Scientist: The target is FliS, a flagellar secretion chaperone from Bacillales, and the site is a stretch of its helical surface. The binder is a nanobody, numbered sequentially rather than by an antibody scheme.

Target sequence: MGARTSAAAYQQNAFQTASPGELTLMLYNGCLKFIRLSVNAVEKNDYEAKNINVTKAQKIIRELMVTLRVENETTQQMLQLYDFAYDALVRANINNDVNALEEAASIITDFRDTWKEVIMIDRKQRHGSGVNR

Starting nanobody: EVQLVESGGGVVQPGRSLRLSCAASGFTFSLKIMHWVRQAPGKGLEWIGWIFSDRGKYYNPSLKSLVTISRDDSTNTLYLQMNSLRAEDTAIYYCARGMLMGNPSLFDYWGKGTLVTVSS

A model of the two together, with the target as the first chain:
């Protein structure tokens, strides 16, 4: 990475070295972070912070939904679960409902944990079928 | 410790109905997606469906008319209702916790299974 000296080029190279699966994992972790901040904000009656953080979590879920290619039964199931999590965040934001925040968090946590396994399986398959083994 | 225990299997005549149960413990059952999966003799795993809540269910399209999944969060119990059973429904039936991403082996916890034999 020392071949280029601009900060912007360095940041682009770092993003380009992350696999698509690792970028998705970062989205799940970011969503969960904003949900946790939303829970903390509700508990402190900080409704401005709650709205900001719920909105950020919603934007991440919308990004996951828009980029999902719905081609089979599995991706249809994923879309329905993302939509359910999004609707839970809507309910949570309107009602300051920590239980609805936890519903969304649980769904996104399950996606994140399972996605880690998908990435590991994909790496093993690519490693086992590599040209230079 | 997460535990999933299926029950209600046994020998049943074709055309009859059967209800399977899965008792869950060791986690907040109401917040988790639950699945039913089956494995017929000599076959691979066949996913039946998942449930998060009454508003959030999804079934394998090939089995949708034959099964109903429900849950009782007050008793931490998952149910599978099967109707009009056929010999091809003979299988070990499992409850599982996790996310299906095209591979049932990705579920993080499985029950021991309960055998259903459809035989005259």
């Amino acid at each position: 990475m020392g071949a280029r000296t601009s900060a912007a080029a360095y940041q682009q190279n770092a993003f380009q070295t992350a696999s698509p699966g690792e970028l998705t994992l970062m989205l799940y972790n970011g969503c969960l972070k904003f949900i946790r901040l939303s829970v903390n904000a509700v508990e402190k009656n900080d409704y401005e912070a709650k709205n900001i953080n719920v909105t950020k979590a919603q934007k991440i879920i919308r990004e996951l939904m828009v980029t999902l290619r719905v081609e089979n039964e599995t991706t249809q199931q994923m879309l329905q679960l993302y939509d359910f999590a999004y609707d839970a965040l809507v309910r949570a934001n309107i009602n300051n409902d920590v239980n609805a925040l936890e519903e969304a968090a649980s769904i996104i946590t399950d996606f994140r944990d399972t996605w880690k396994e998908v990435i590991m399986i994909d790496r093993k398959q690519r490693h086992g079928s590599g040209v230079n083994r | 410790e997460v535990q999933l225990v299926e029950s209600g299997g046994g020998v049943v005549q074709p055309g009859r109905s059967l209800r399977l149960s899965c008792a869950a413990s060791g986690f907040t059952f109401s917040l988790k997606i639950m699945h039913w999966v089956r494995q017929a003799p000599g076959k691979g795993l066949e996913w039946i469906g998942w449930i998060f809540s009454d508003r959030g269910k999804y079934y394998n399209p090939s089995l949708k008319s034959l099964v109903t999944i429900s849950r009782d969060d007050s008793t931490n119990t998952l149910y599978l209702q099967m109707n009009s059973l056929r010999a091809e429904d003979t299988a070990i039936y499992y409850c599982a916790r996790g996310m299906l991403m095209g591979n049932p082996s990705l579920f993080d916890y499985w029950g021991k299974g309960t055998l259903v034999t459809v035989s005259s």

Colleague: The structures are computed models, so every effect on binding is a prediction, not a measurement.

Scientist: What does the binder edit K32→Y do in CDR1?

Colleague: The start has no reliable placement on FliS, so the lysine's partners are unknown. Predicted affinity falls. The variant can't be placed either, which leaves the drop unexplained.

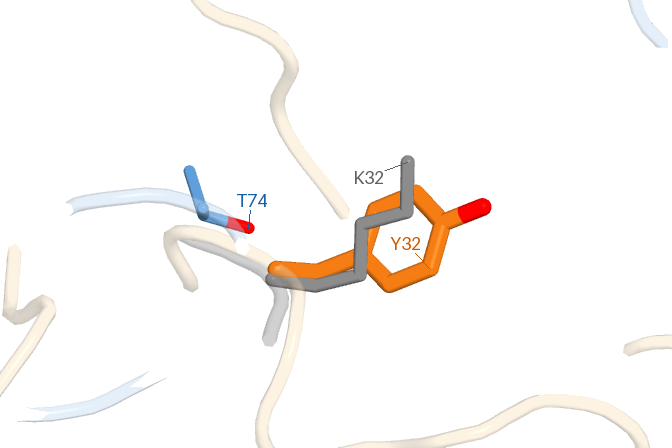
K32→Y near target T74, with the old binder laid onto the new pose, the old side chain gray, the new one orange and target residues blue. Here and below, any dashes link polar atoms that lie close in one sampled model; the discussion ignores those that don't recur across predictions.

Scientist: And K32→R/Y58→N, in CDR1 and CDR2?

Colleague: Neither original residue has known contacts. The pair scores below the start, with no dependable structure to show why.

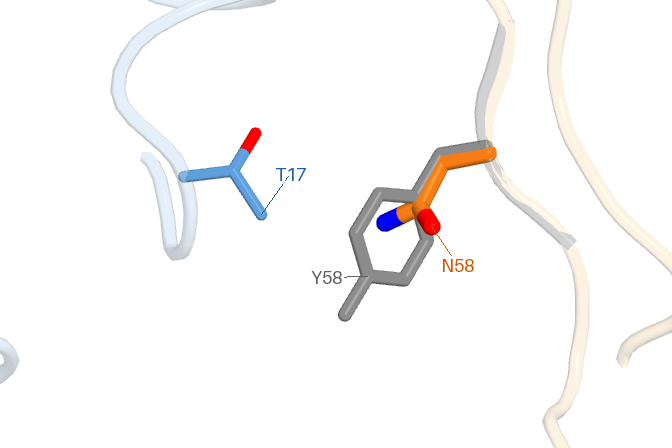
Y58→N near target T17, with the old binder laid onto the new pose.

Scientist: What about I33→N in CDR1?

Colleague: This swaps a hydrophobic side chain, its partners unknown, for a polar one. Predicted affinity is lower, and the binding geometry stays unresolved. The start remains the running best.

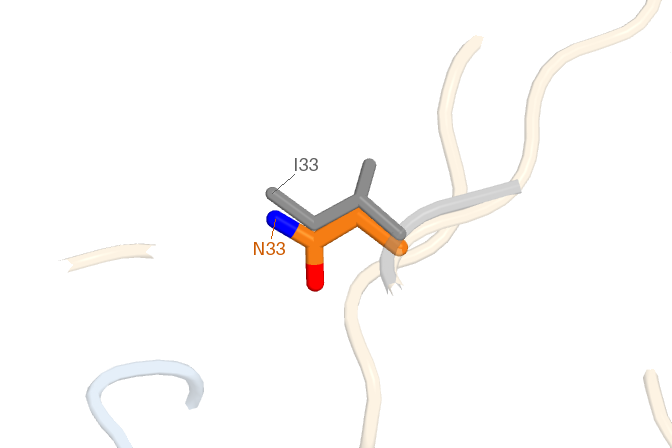
I33→N, with no target residue close enough to draw.

Scientist: How does L31→R/Y58→N/M99→I fare, with one edit in each CDR?

Colleague: Again the old contacts are unknown. Predicted affinity rises sharply, and this becomes the running best. The binder now has a defined position: its R31 forms a salt bridge with target E102, N58 rests against target Q80, and I99 meets target D110, F111 and T114. Charge pairing and branched hydrophobic packing plausibly help, but this round can't divide the credit.

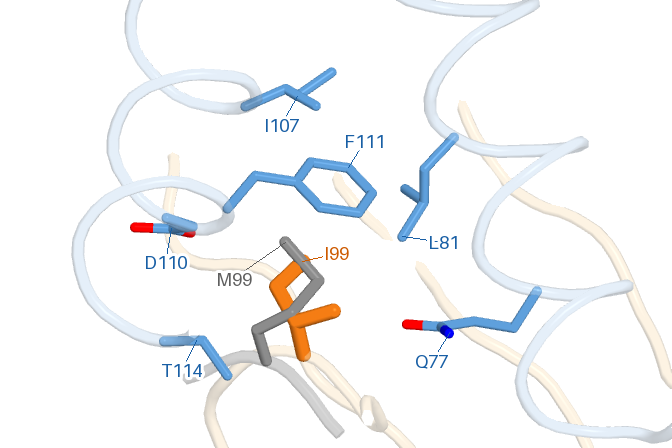
M99→I among target Q77, L81, I107, D110, F111 and T114.

Scientist: From there, what does R31→K/I33→L do?

Colleague: Binder R31 pairs with target E102, and binder I33 lies against target L81, I107 and D110. The variant scores far below the running best and can't be placed reliably. Charge and hydrophobicity are preserved, so reach or shape probably matters at one or both positions.

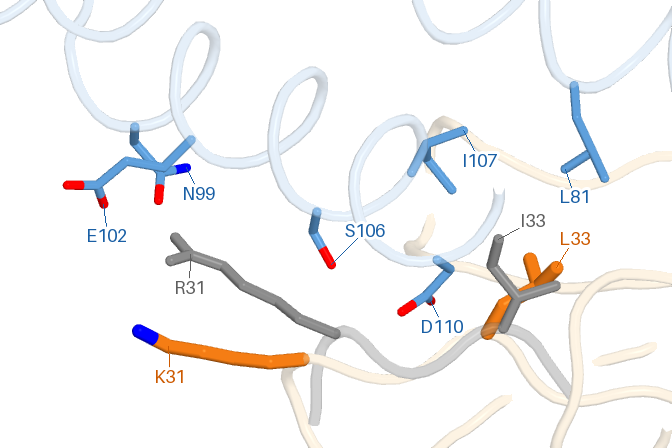
R31→K/I33→L with target L81, N99, E102, S106, I107 and D110.

Scientist: And R31→L alone?

Colleague: That restores the starting leucine in place of the arginine bridging to target E102. Predicted affinity falls steeply, and the docking becomes uncertain. This isolates position 31, where leucine presumably can't satisfy the acidic partner.

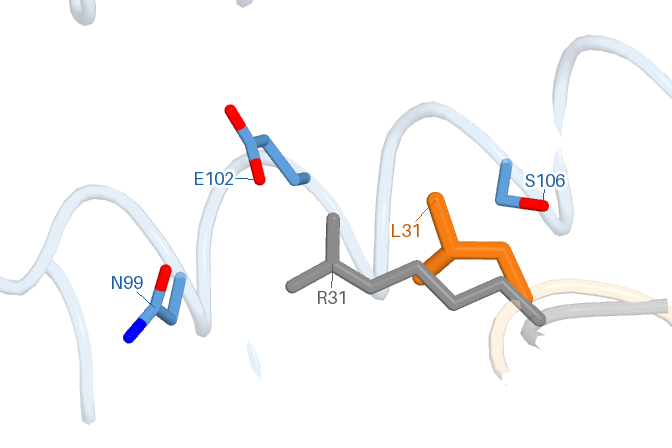
R31→L beside target N99, E102 and S106.

Scientist: What happens with G56→N/Y59→R/I99→V?

Colleague: In CDR2, G56 grazes target F84 and Y59 grazes target Q80, while binder I99 contacts target D110, F111 and T114. Predicted affinity is lower. N56 leans on target F84, R59 has no steady partner, and V99 keeps isoleucine's neighbors. Some contacts form elsewhere, but binder I33 loses target I107 and D110, and binder H35 loses target Q77. Those losses may outweigh the gains, though no single edit can be blamed.

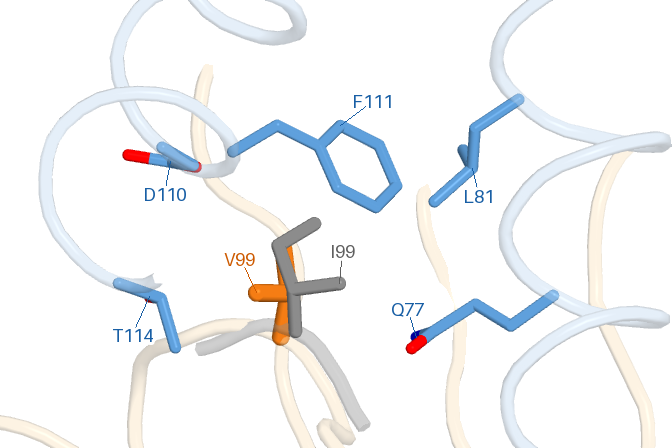
I99→V with target Q77, L81, D110, F111 and T114.

Scientist: How about R31→K/I33→L/I99→G?

Colleague: This alters the bridge to target E102 and both isoleucines flanking target D110. It scores far below the running best, with no trustworthy placement. Glycine removes a packing side chain, but the other two edits already do badly without it, so its own cost is unclear.

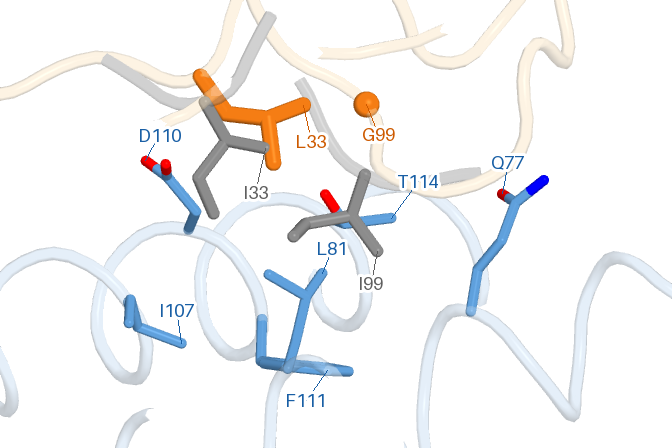
I33→L/I99→G with target Q77, L81, I107, D110, F111 and T114.

Scientist: What does F52→V do in CDR2?

Colleague: The phenylalanine spans target F84, E103, S106 and I107. Predicted affinity falls. Valine reaches only I107, and hydrogen bonds gained elsewhere apparently don't make up for the ring's broad coverage. Binder N60 also loses target E73, and binder M101 loses target W115.

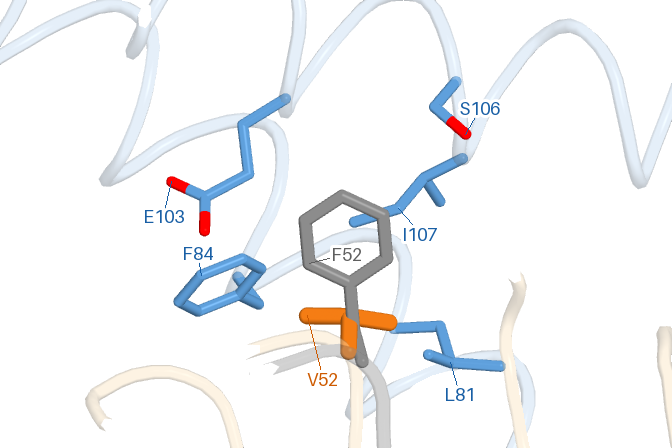
F52→V with target L81, F84, E103, S106 and I107.

Scientist: And K32→N/N58→L?

Colleague: Binder K32 only brushes target D110, and binder N58 sits against target Q80. Predicted affinity is much lower, and no clear arrangement emerges. Losing a positive charge near an acid could contribute, as could losing a polar group beside glutamine.

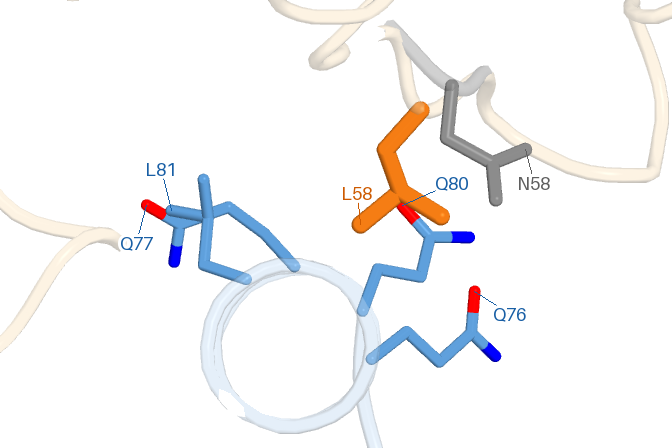
N58→L near target Q76, Q77, Q80 and L81, with the variant laid onto the earlier design's pose.

Scientist: What comes of S53→N/L100→F?

Colleague: S53 in CDR2 skims target F84, while L100 in CDR3 makes a backbone hydrogen bond to target Q77. The pair scores above the running best and replaces it. N53 hydrogen-bonds to target E103, and F100 keeps the backbone bond while adding packing against target E73 and T74. The longer polar side chain, the larger ring or both may account for the gain.

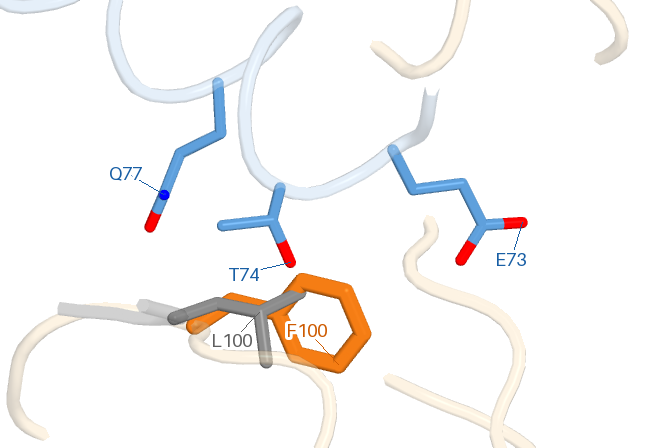
L100→F beside target E73, T74 and Q77.

Scientist: What does R31→L do in this background?

Colleague: Here the arginine hydrogen-bonds to target N99 as well as pairing with target E102. Predicted affinity falls a long way. The binder still docks, with L31 making a backbone hydrogen bond to target S106 and M101 gaining target F111. Neither seems to replace arginine's polar contacts.

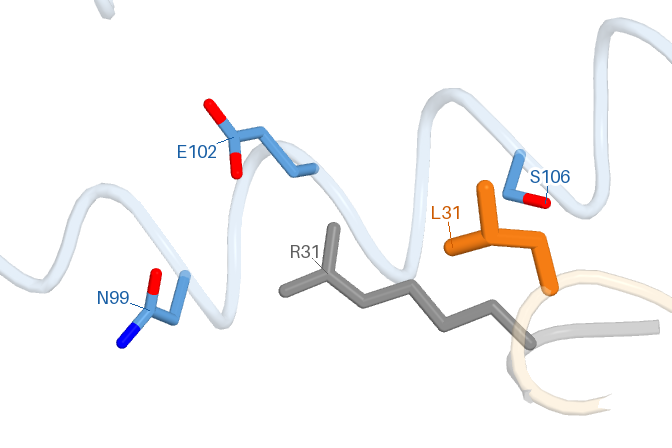
R31→L with target N99, E102 and S106.

Scientist: And H35→D/F52→H/R55→A?

Colleague: H35 in CDR1 touches target Q77, and binder F52 covers the patch around target F84 and I107. R55 in CDR2 lies against target R91 despite their like charges. Predicted affinity is far lower, with no reliable placement. Any relief from repulsion is probably outweighed by lost packing or the added acid.

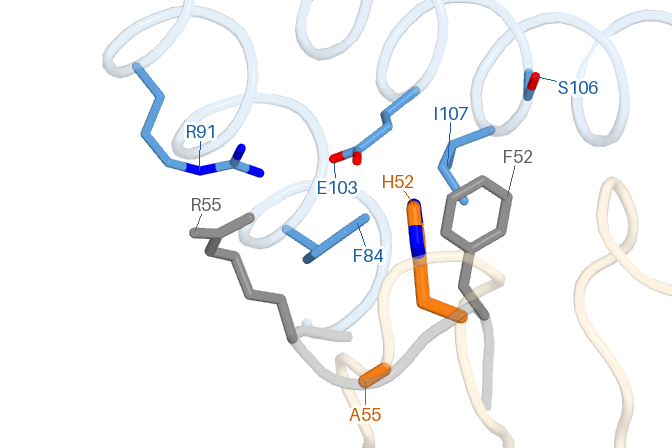
F52→H/R55→A near target F84, R91, E103, S106 and I107, with the variant laid onto the earlier design's pose.

Scientist: How does Y59→I fare?

Colleague: The tyrosine now makes a backbone hydrogen bond to target Q80. The variant scores below the running best. I59 holds no steady contact, and binder R31 loses its bridge to target E102, suggesting that this side chain influences how the whole binder sits.

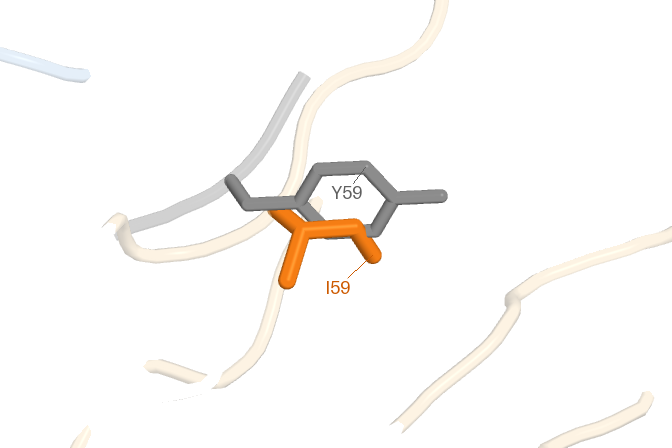
Y59→I, with no target residue near enough to draw.

Scientist: What about N53→R/I99→E?

Colleague: Binder N53 hydrogen-bonds to target E103, and binder I99 presses against target D110, F111 and T114. Predicted affinity falls sharply, and the placement becomes uncertain. Glutamate beside an aspartate and an aromatic ring looks unfavorable, though the bulky arginine could also contribute.

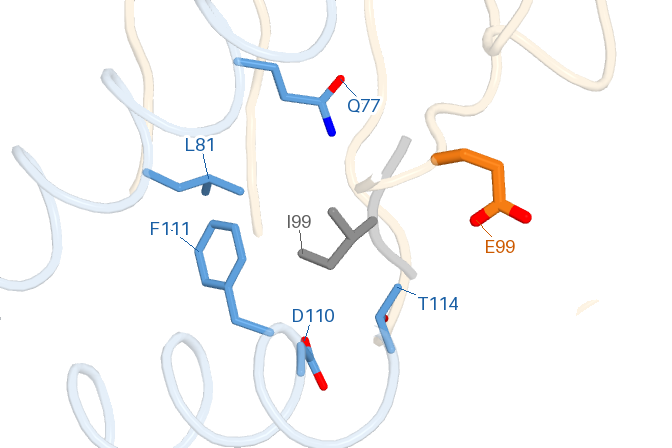
I99→E among target Q77, L81, D110, F111 and T114.

Scientist: And N58→Y?

Colleague: This returns the starting tyrosine to a spot where asparagine touches target Q80. Predicted affinity rises, and the edit is kept. Y58 spreads across target Q76, Q77 and Q80. Binder W50 gains packing and a hydrogen bond to the backbone at target Q77, although binder H35 loses that residue. The broad ring probably covers these glutamines better, so the earlier gain from L31→R/Y58→N/M99→I may come despite its asparagine.

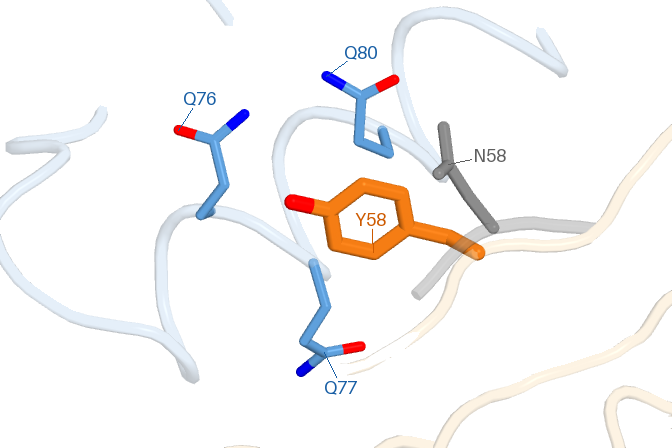
N58→Y against target Q76, Q77 and Q80.

Scientist: Which design is best overall?

Colleague: That one, which carries L31→R/S53→N/M99→I/L100→F relative to the start. Its predicted affinity is far higher than the start's, and its interface is modeled with moderate confidence.

Best design: EVQLVESGGGVVQPGRSLRLSCAASGFTFSRKIMHWVRQAPGKGLEWIGWIFNDRGKYYNPSLKSLVTISRDDSTNTLYLQMNSLRAEDTAIYYCARGIFMGNPSLFDYWGKGTLVTVSS

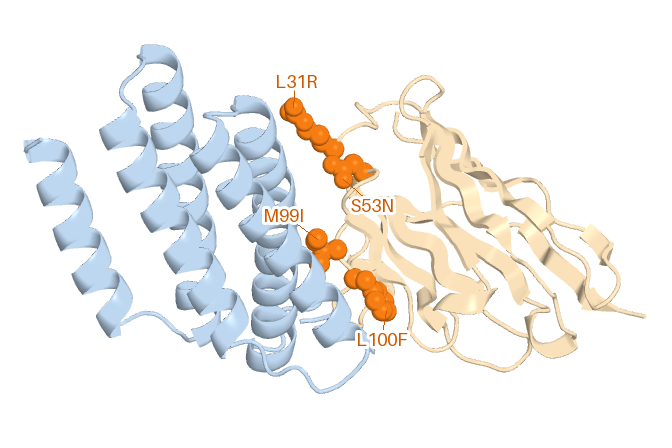
The whole final complex, with the target pale blue, the binder pale orange and side chains that differ from the start as orange spheres.

Scientist: So what does FliS want from a binder?

Colleague: The predictions most clearly favor arginine at binder position 31, facing target N99 and E102. They also favor broad rings in CDR2, with F52 over target F84 and I107, and Y58 across the target's glutamines. Binder I33 and I99 supply hydrophobic packing around target L81, I107 and F111. Binder W50, M101 and L106 extend the packed surface, though no edit tests them.

Binder K32 and R55 form salt bridges with target D110 and E103, respectively, and tyrosine is preferred to isoleucine at binder position 59. Binder N53 and F100 are supported only as a pair, and their added contacts don't persist in the best design's model.

The predictions argue against leucine at 31 and against shrinking 52 or 58. With less certainty, since those edits come in groups, they also disfavor glycine or an acid at 99 and even conservative swaps at 31 and 33.